# Fitting a minibinder to a Pediococcus PTS EIIB domain

A surface that mixes greasy and polar groups asks two things of a binder: cover the hydrocarbon, and repay every polar group that loses its water. The site here, on a PTS EIIB type-4 domain-containing protein from Pediococcus, is of that kind. Leucine and methionine lie on a helix flanked by charges, next to a stretch rich in hydrogen-bonding groups.

Target sequence: MSEQQKKIVFRVDNRLVHGQIAVNWKQAYQFSAIIVPDNQLAQDKLNQTLMKMAIRAADLKGYFVSVEEAPDVIRKLSVVHQGLLADNRSKDSVFVVCRTPAVVRKIVEGGVKADSVTLWNMFKQPKKEKIFGVVYMDESDIEDVRAIEKTGVSVAIQETPYSKKITVPQKI

Starting binder: DEFEEAIRLVIRRIKREGYDDYDIYYYSVDGDDDDDSSYDYTVIYYDDDGDDDYGEYYTIYRPRR

The 65-residue binder meets the site with a helix and a small sheet. All structures and binding outcomes here are predictions, with no measurements behind them. Each variant is made from the best design so far, the incumbent, and compared with it.

## 1. F3L

Phe3, early in the binder's helix, only grazes the target's Met53. With leucine there, the variant scores below the incumbent, which is still the starting design. No reliable binding mode emerges, and so marginal a contact does little to explain why.

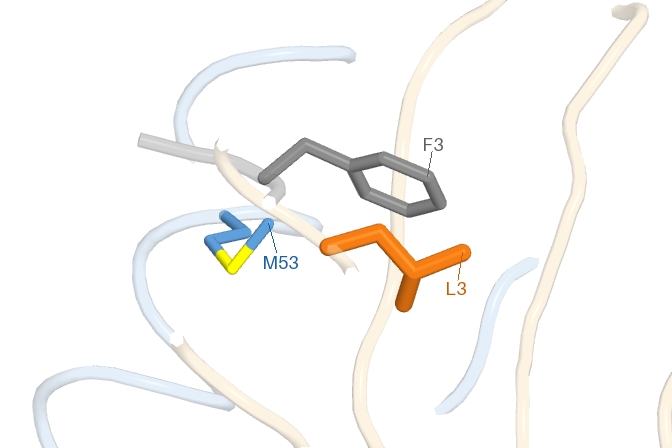
F3L beside target Met53, with the old side chain in gray, the new one in orange and target residues in blue. Dashes in these pictures mark polar contacts in a single prediction; the text follows the consensus of the predictions, so the two can differ.

## 2. F3Q

The same phenylalanine at the edge of target Met53 now becomes a polar glutamine. This too is predicted to bind worse, and its placement is uncertain. Since neither an aliphatic nor a polar replacement serves, the ring may matter, perhaps to the binder's own fold.

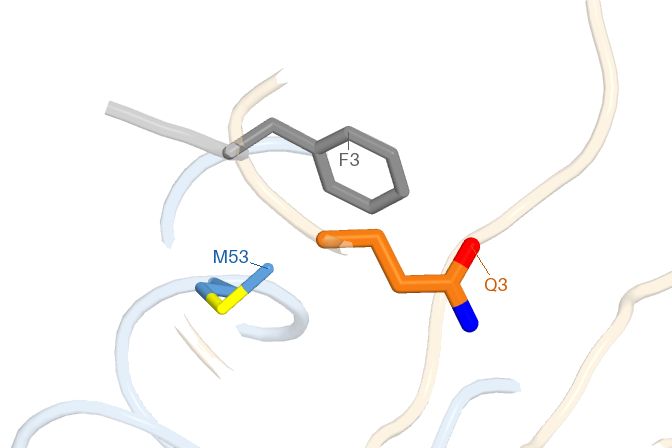
F3Q with the target's Met53.

## 3. E2P

Binder Glu2, here changed to proline, lies against target Met53 and forms a salt bridge with target Arg56. The variant scores below the incumbent. It has no dependable docking position, plausibly because proline cannot pair with the arginine.

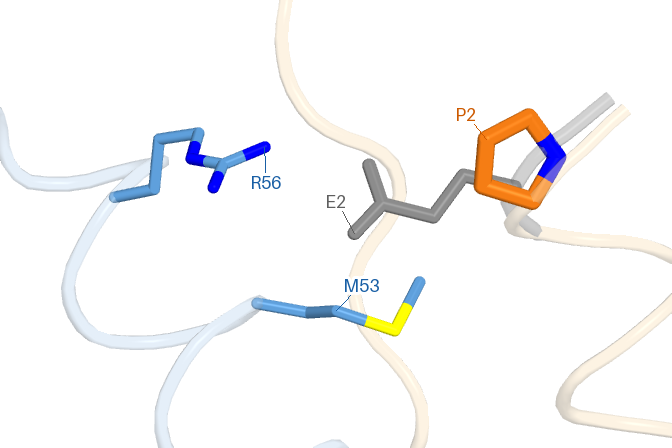
E2P with target residues Met53 and Arg56.

## 4. V10Y

Tyrosine replaces Val10, which reaches from the binder's helix to the target's Leu46 and Leu50. Predicted binding is far worse, and the complex is poorly defined. A phenol ring may simply be too bulky where the two helices meet.

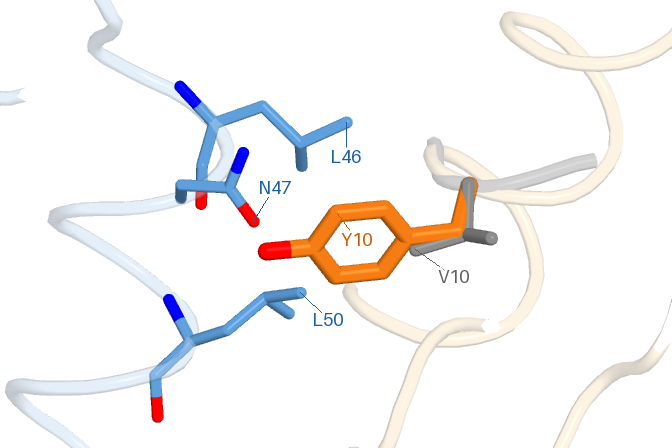
V10Y superimposed on the earlier design's pose, with target Leu46, Asn47 and Leu50.

## 5. E2R, D36E, S37G

These mutations reverse the charge of Glu2, the partner of target Arg56, and alter two binder loop residues, Asp36 and Ser37, that have no lasting hold on the target. The variant falls far below the incumbent and cannot be placed with confidence. Repulsion between arginines is the obvious suspect, though the loop changes may contribute.

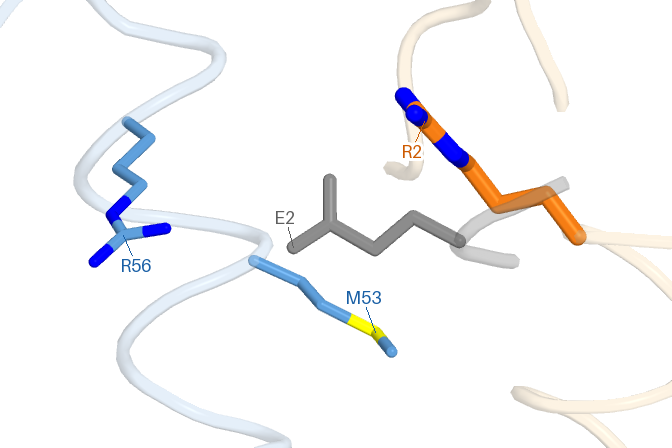
E2R with the target's Met53 and Arg56.

## 6. Y61A

Tyr61, on the binder's third strand, rests against target Gly19 and Ala54 and hydrogen-bonds to the Gly19 backbone. Cutting it back to alanine gives a design predicted to bind worse, with no settled orientation. Such small target residues leave room for a ring, which a methyl group probably cannot fill.

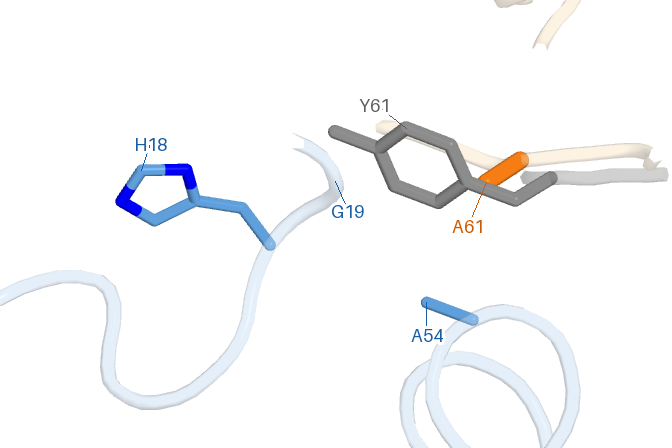
Y61A with target His18, Gly19 and Ala54.

## 7. E2K, A6V, R13L

All three mutations fall along the binder's helix. Glu2 pairs with target Arg56, Ala6 touches target Met53, and Arg13 pairs with target Asp44 while leaning on Leu46. The combination scores far below the incumbent and yields no credible complex. Removing both salt bridges is a likely cause, but the three effects cannot be separated.

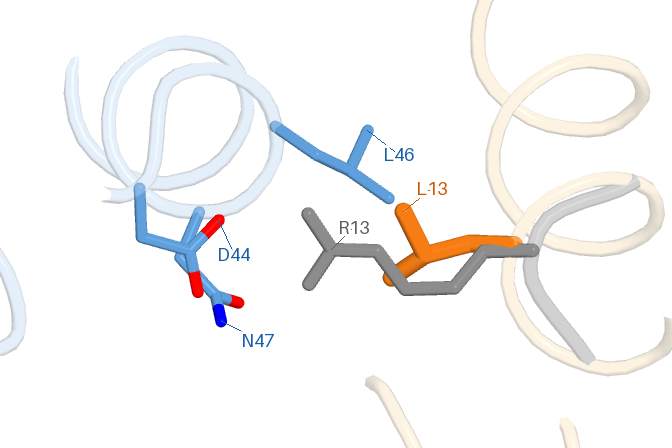
R13L overlaid on the earlier pose, with target Asp44, Leu46 and Asn47.

## 8. R12E

This charge reversal affects Arg12, a binder helix residue without a persistent target contact. The variant scores about level with the incumbent, which is retained. Glu12 also stays clear of the target, probably explaining the tolerance. The hydrogen bond from binder Tyr39 to target Gln20 disappears at no evident cost.

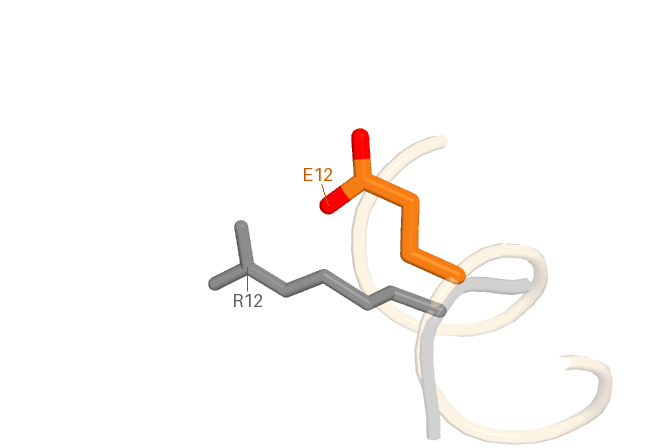
R12E with the old binder superimposed on the new pose and no target residue near enough to draw.

## 9. D36N

Asp36, in an acidic binder loop and making no regular contact with the target, becomes its neutral amide. The design is predicted to bind far better and becomes the incumbent.

Asn36 does not engage the target either, but the binder repositions. Its Val29 now meets target Gly19, Gln20 and Val23, while its Tyr39 and Tyr61 lose their hydrogen bonds to Gln20 and the Gly19 backbone, respectively. The benefit appears indirect: one less charge in a run of aspartates may let the loop and neighboring strands settle differently.

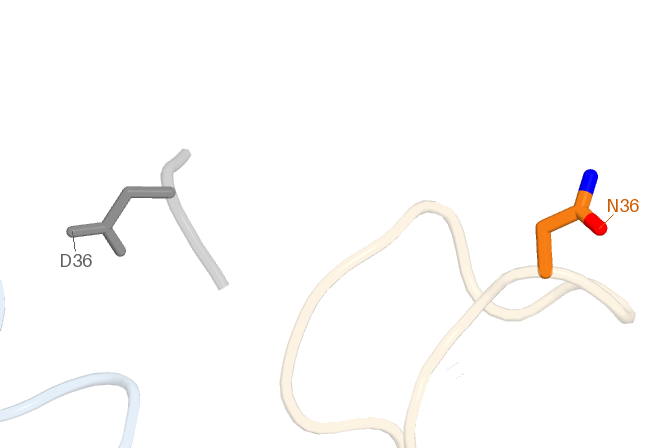
D36N with the old binder overlaid on the new pose; no target residue lies within drawing range.

## 10. D40Y

In the new incumbent, Asp40 on the second strand sits against target His18 and Gly19 and hydrogen-bonds to the backbone of Gly19 and Gln20. Tyrosine in its place scores far below the incumbent.

Tyr40 keeps only the interactions with Gly19. Binder Val29 loses its patch, although binder Tyr57 gains a hydrogen bond to target Arg15. A compact carboxylate suits backbone NH groups near the start of a helix, and the ring probably cannot nestle in the same way.

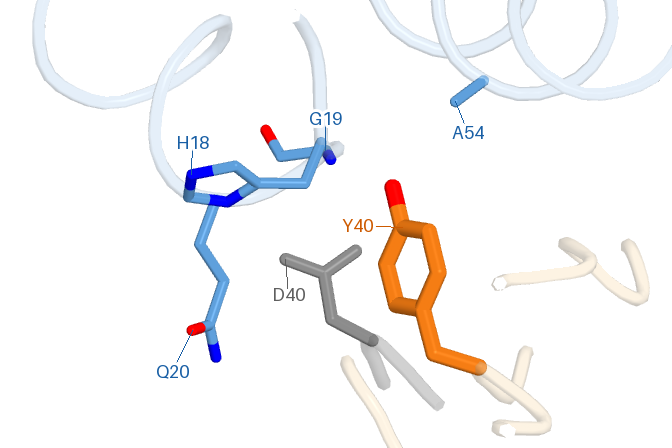
D40Y with target His18, Gly19, Gln20 and Ala54.

## 11. E2M

Methionine offers similar reach without the charge of Glu2, which still touches target Met53 and pairs with Arg56. The prediction is for far worse binding, with no well-defined pose. Methionine could in principle supply the nonpolar contact, so the carboxylate looks like the important part.

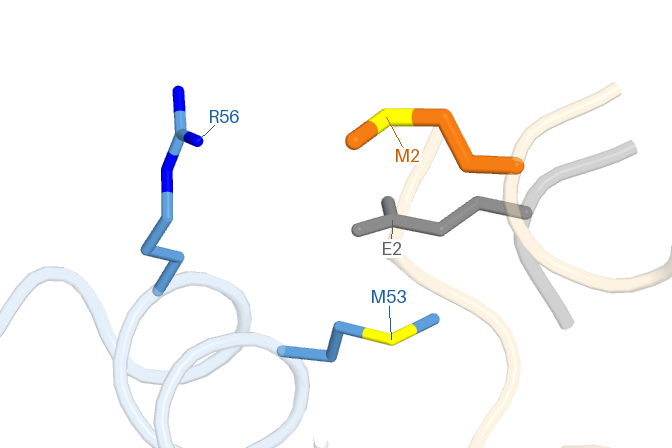
E2M alongside target Met53 and Arg56.

## 12. D30E, Y58R, T59S

On the binder's first strand, Asp30 brushes target Val23 and Asn24. On the third, Tyr58 covers target Asn47 and Leu50, and Thr59 meets target His18. Mutating all three puts the variant far below the incumbent and leaves its docking unresolved. Trading a ring for a charge beside Leu50 seems the harshest change, though it is not tested alone.

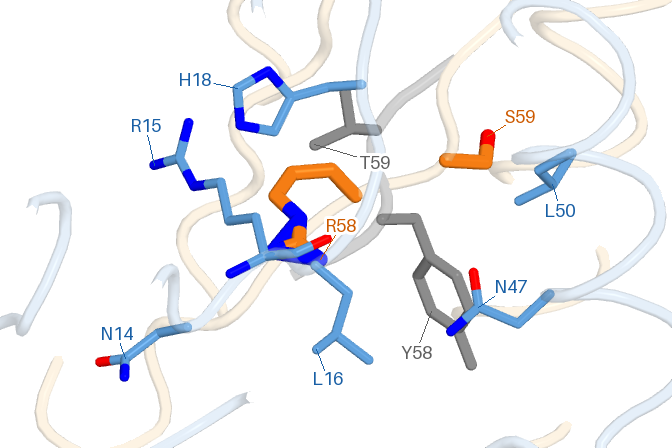
Y58R and T59S mapped onto the earlier pose, with target residues including Arg15, His18, Asn47 and Leu50.

## 13. Y61L

Binder Tyr61, now spanning target Gly19, Val23, Ala54 and Ala57, is exchanged for leucine. This variant is predicted to bind far worse, and no trustworthy arrangement is found. Together with the alanine result, that suggests the patch needs a broad, flat side chain and that hydrophobicity alone is insufficient.

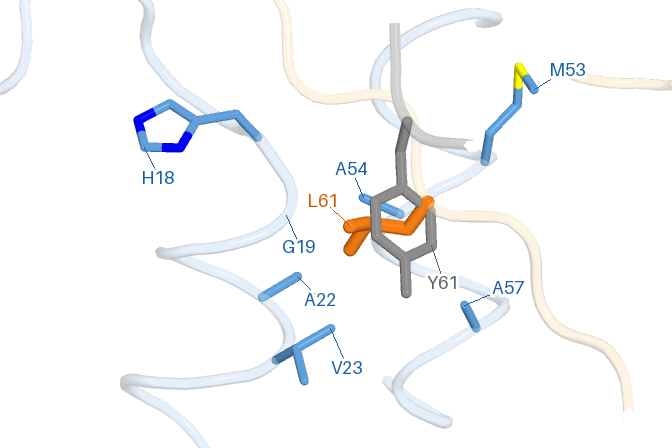
Y61L superimposed on the earlier pose, with target residues including Gly19, Val23, Ala54 and Ala57.

## 14. V29F

Val29, on the binder's first strand, contacts target Gly19, Gln20 and Val23, and its backbone hydrogen-bonds to target Asn24. With phenylalanine, the design scores far below the incumbent.

Phe29 retains only Gln20, and the binder moves, pulling its Asp40 off target His18 and Gly19. Contacts from the starting design return (binder Val10 to Leu46, Tyr57 to Arg15, Tyr61 to the Gly19 backbone) but do not compensate. The ring is probably too large for the close fit that valine allows.

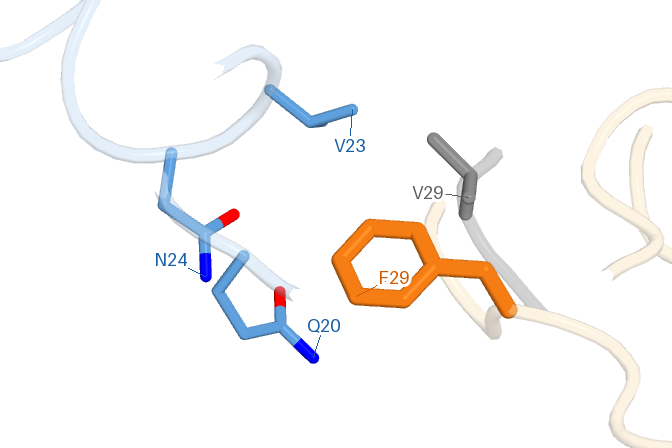
V29F with the old binder aligned to the new pose, showing target Gln20, Val23 and Asn24.

## 15. D30N, T42V, Y61W

Binder Asp30 skims target Val23 and Asn24, while Thr42 on the second strand touches and hydrogen-bonds to target Arg15. Tyr61 covers the target's Gly19, Val23, Ala54 and Ala57. The triple mutant is predicted to bind worse.

Trp61 keeps the tyrosine's partners, adding Gln20 and a hydrogen bond to the Gly19 backbone, but Asn30 and Val42 have no stable contacts. As the binder shifts, its Phe3 and Pro63 reach target Met53 and its Val10 reaches Leu46, while its Val29 comes away. The polar and Val29 losses may outweigh the gains, and tryptophan's own effect remains unknown.

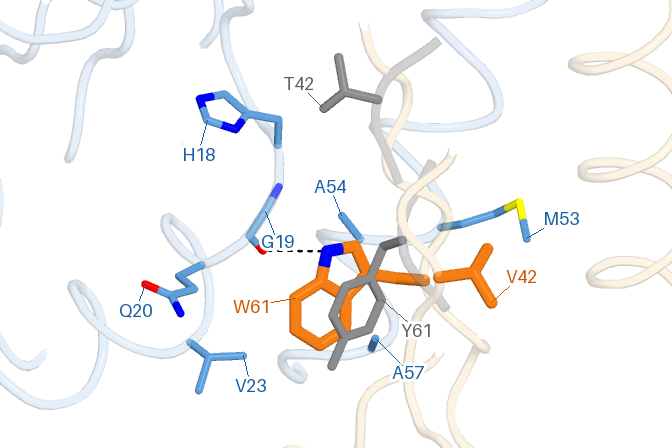
Y61W and T42V, with target residues including Gly19, Gln20, Val23, Ala54 and Ala57.

## 16. E2R, R13Q, I60V

Here the mutations affect Glu2 and Arg13, the binder's partners for target Arg56 and Asp44, and shorten Ile60, which lies against target Leu50 and Met53. The result scores far below the incumbent, without a convincing bound structure. As in variant 7, the loss of both salt bridges is a plausible cause, though the smaller valine could share the blame.

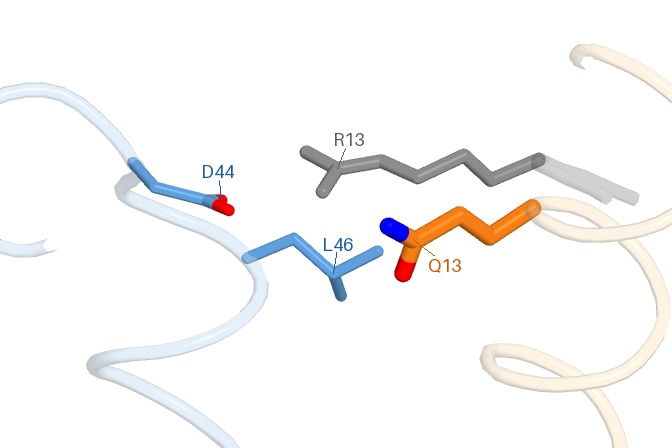
R13Q overlaid on the earlier pose, with target Asp44 and Leu46.

## 17. A6L, S28R, E56N

In the binder, Ala6 touches target Met53, Ser28 on the first strand just reaches target Gln20, and Glu56 sits in a loop with no consistent partner. The three mutations together score above the incumbent, and all are carried forward.

Leu6 spreads across target Thr49, Leu50 and Met53, whereas Arg28 still only grazes Gln20 and Asn56 stays unengaged. Target Met53 loses binder Ile60 but gains Tyr61 and Pro63. Fuller coverage of the hydrophobic helix is the most visible explanation, but no variant isolates it, and the two charge changes may also help.

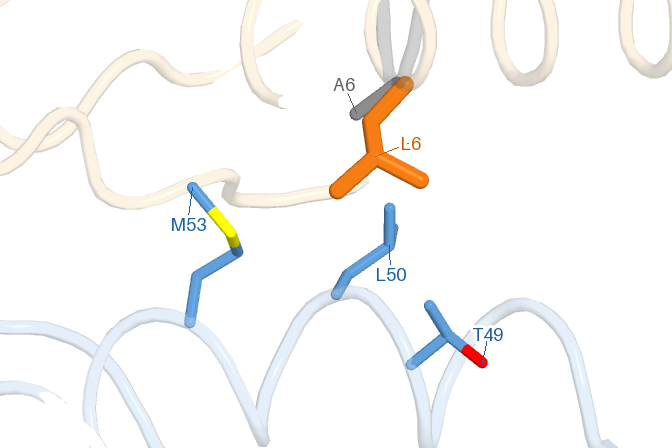
A6L with target Thr49, Leu50 and Met53.

## 18. T42V

Binder Thr42, which hydrogen-bonds to target Arg15, now changes on its own to valine, similar in shape but lacking the hydroxyl. Binding is predicted to be far worse than the incumbent's.

As in variant 15, Val42 finds no partner and the binder moves. The Glu2 salt bridge breaks, and binder Leu6 and Val29 leave target Met53 and Gly19, respectively. New hydrogen bonds from binder Ser37 to target Asp59 and the Ala57 backbone, and a Val10 contact with target Leu46, do not make up for this. The hydroxyl probably helps hold the whole binder in register.

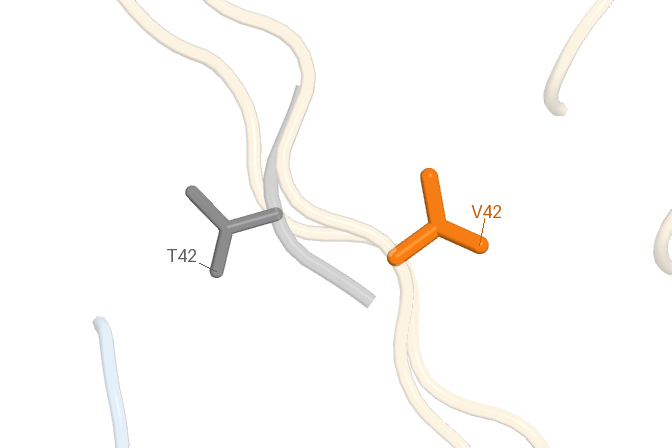
T42V with the old binder superimposed on the new pose and no target residue close enough to show.

## What this target asks of a binder

The best design is variant 17, which carries A6L, S28R, D36N and E56N. It is predicted to bind far better than the starting design, and its interface is modelled with confidence.

Final binder: DEFEELIRLVIRRIKREGYDDYDIYYYRVDGDDDDNSSYDYTVIYYDDDGDDDYGNYYTIYRPRR

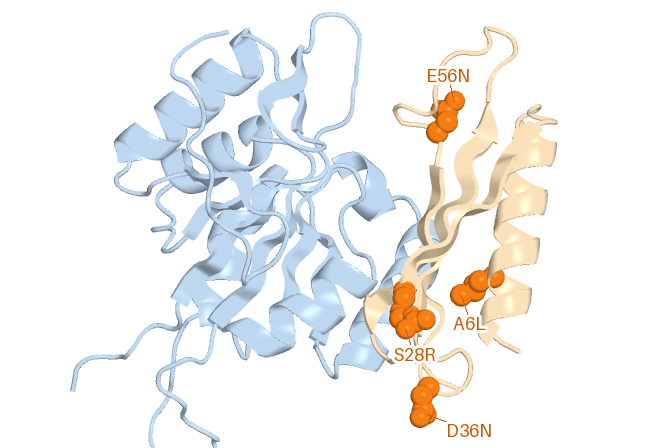
The whole final complex, with the target in pale blue, the binder in pale orange and side chains that differ from the start as orange spheres.

The predictions favor a hydrophobic strip held between two salt bridges. Binder Leu6, Leu9, Val10, Tyr58, Ile60 and Pro63 together cover target Leu46, Leu50 and Met53. At the ends, position 2 wants an acid for target Arg56. Position 13 appears to want a base for target Asp44, though it is only mutated in combination.

Around target Gly19, the favored binder residues are a compact valine at 29, an aspartate at 40 to bond with the target's backbone and His18, and an aromatic ring at 61. Position 42 needs its hydroxyl for target Arg15. Binder Tyr57, against target Arg15 and Phe123, and Tyr54, against target Gln125 and Pro126, extend the interface but go untested.

The changes to avoid, by these predictions, are rings at binder positions 10, 29 and 40, smaller side chains at 3 and 61, and loss of the polar anchors. Residues outside the interface deserve attention too: neutral asparagine at 36 is strongly favored over aspartate, apparently through its effect on how the rest of the binder sits.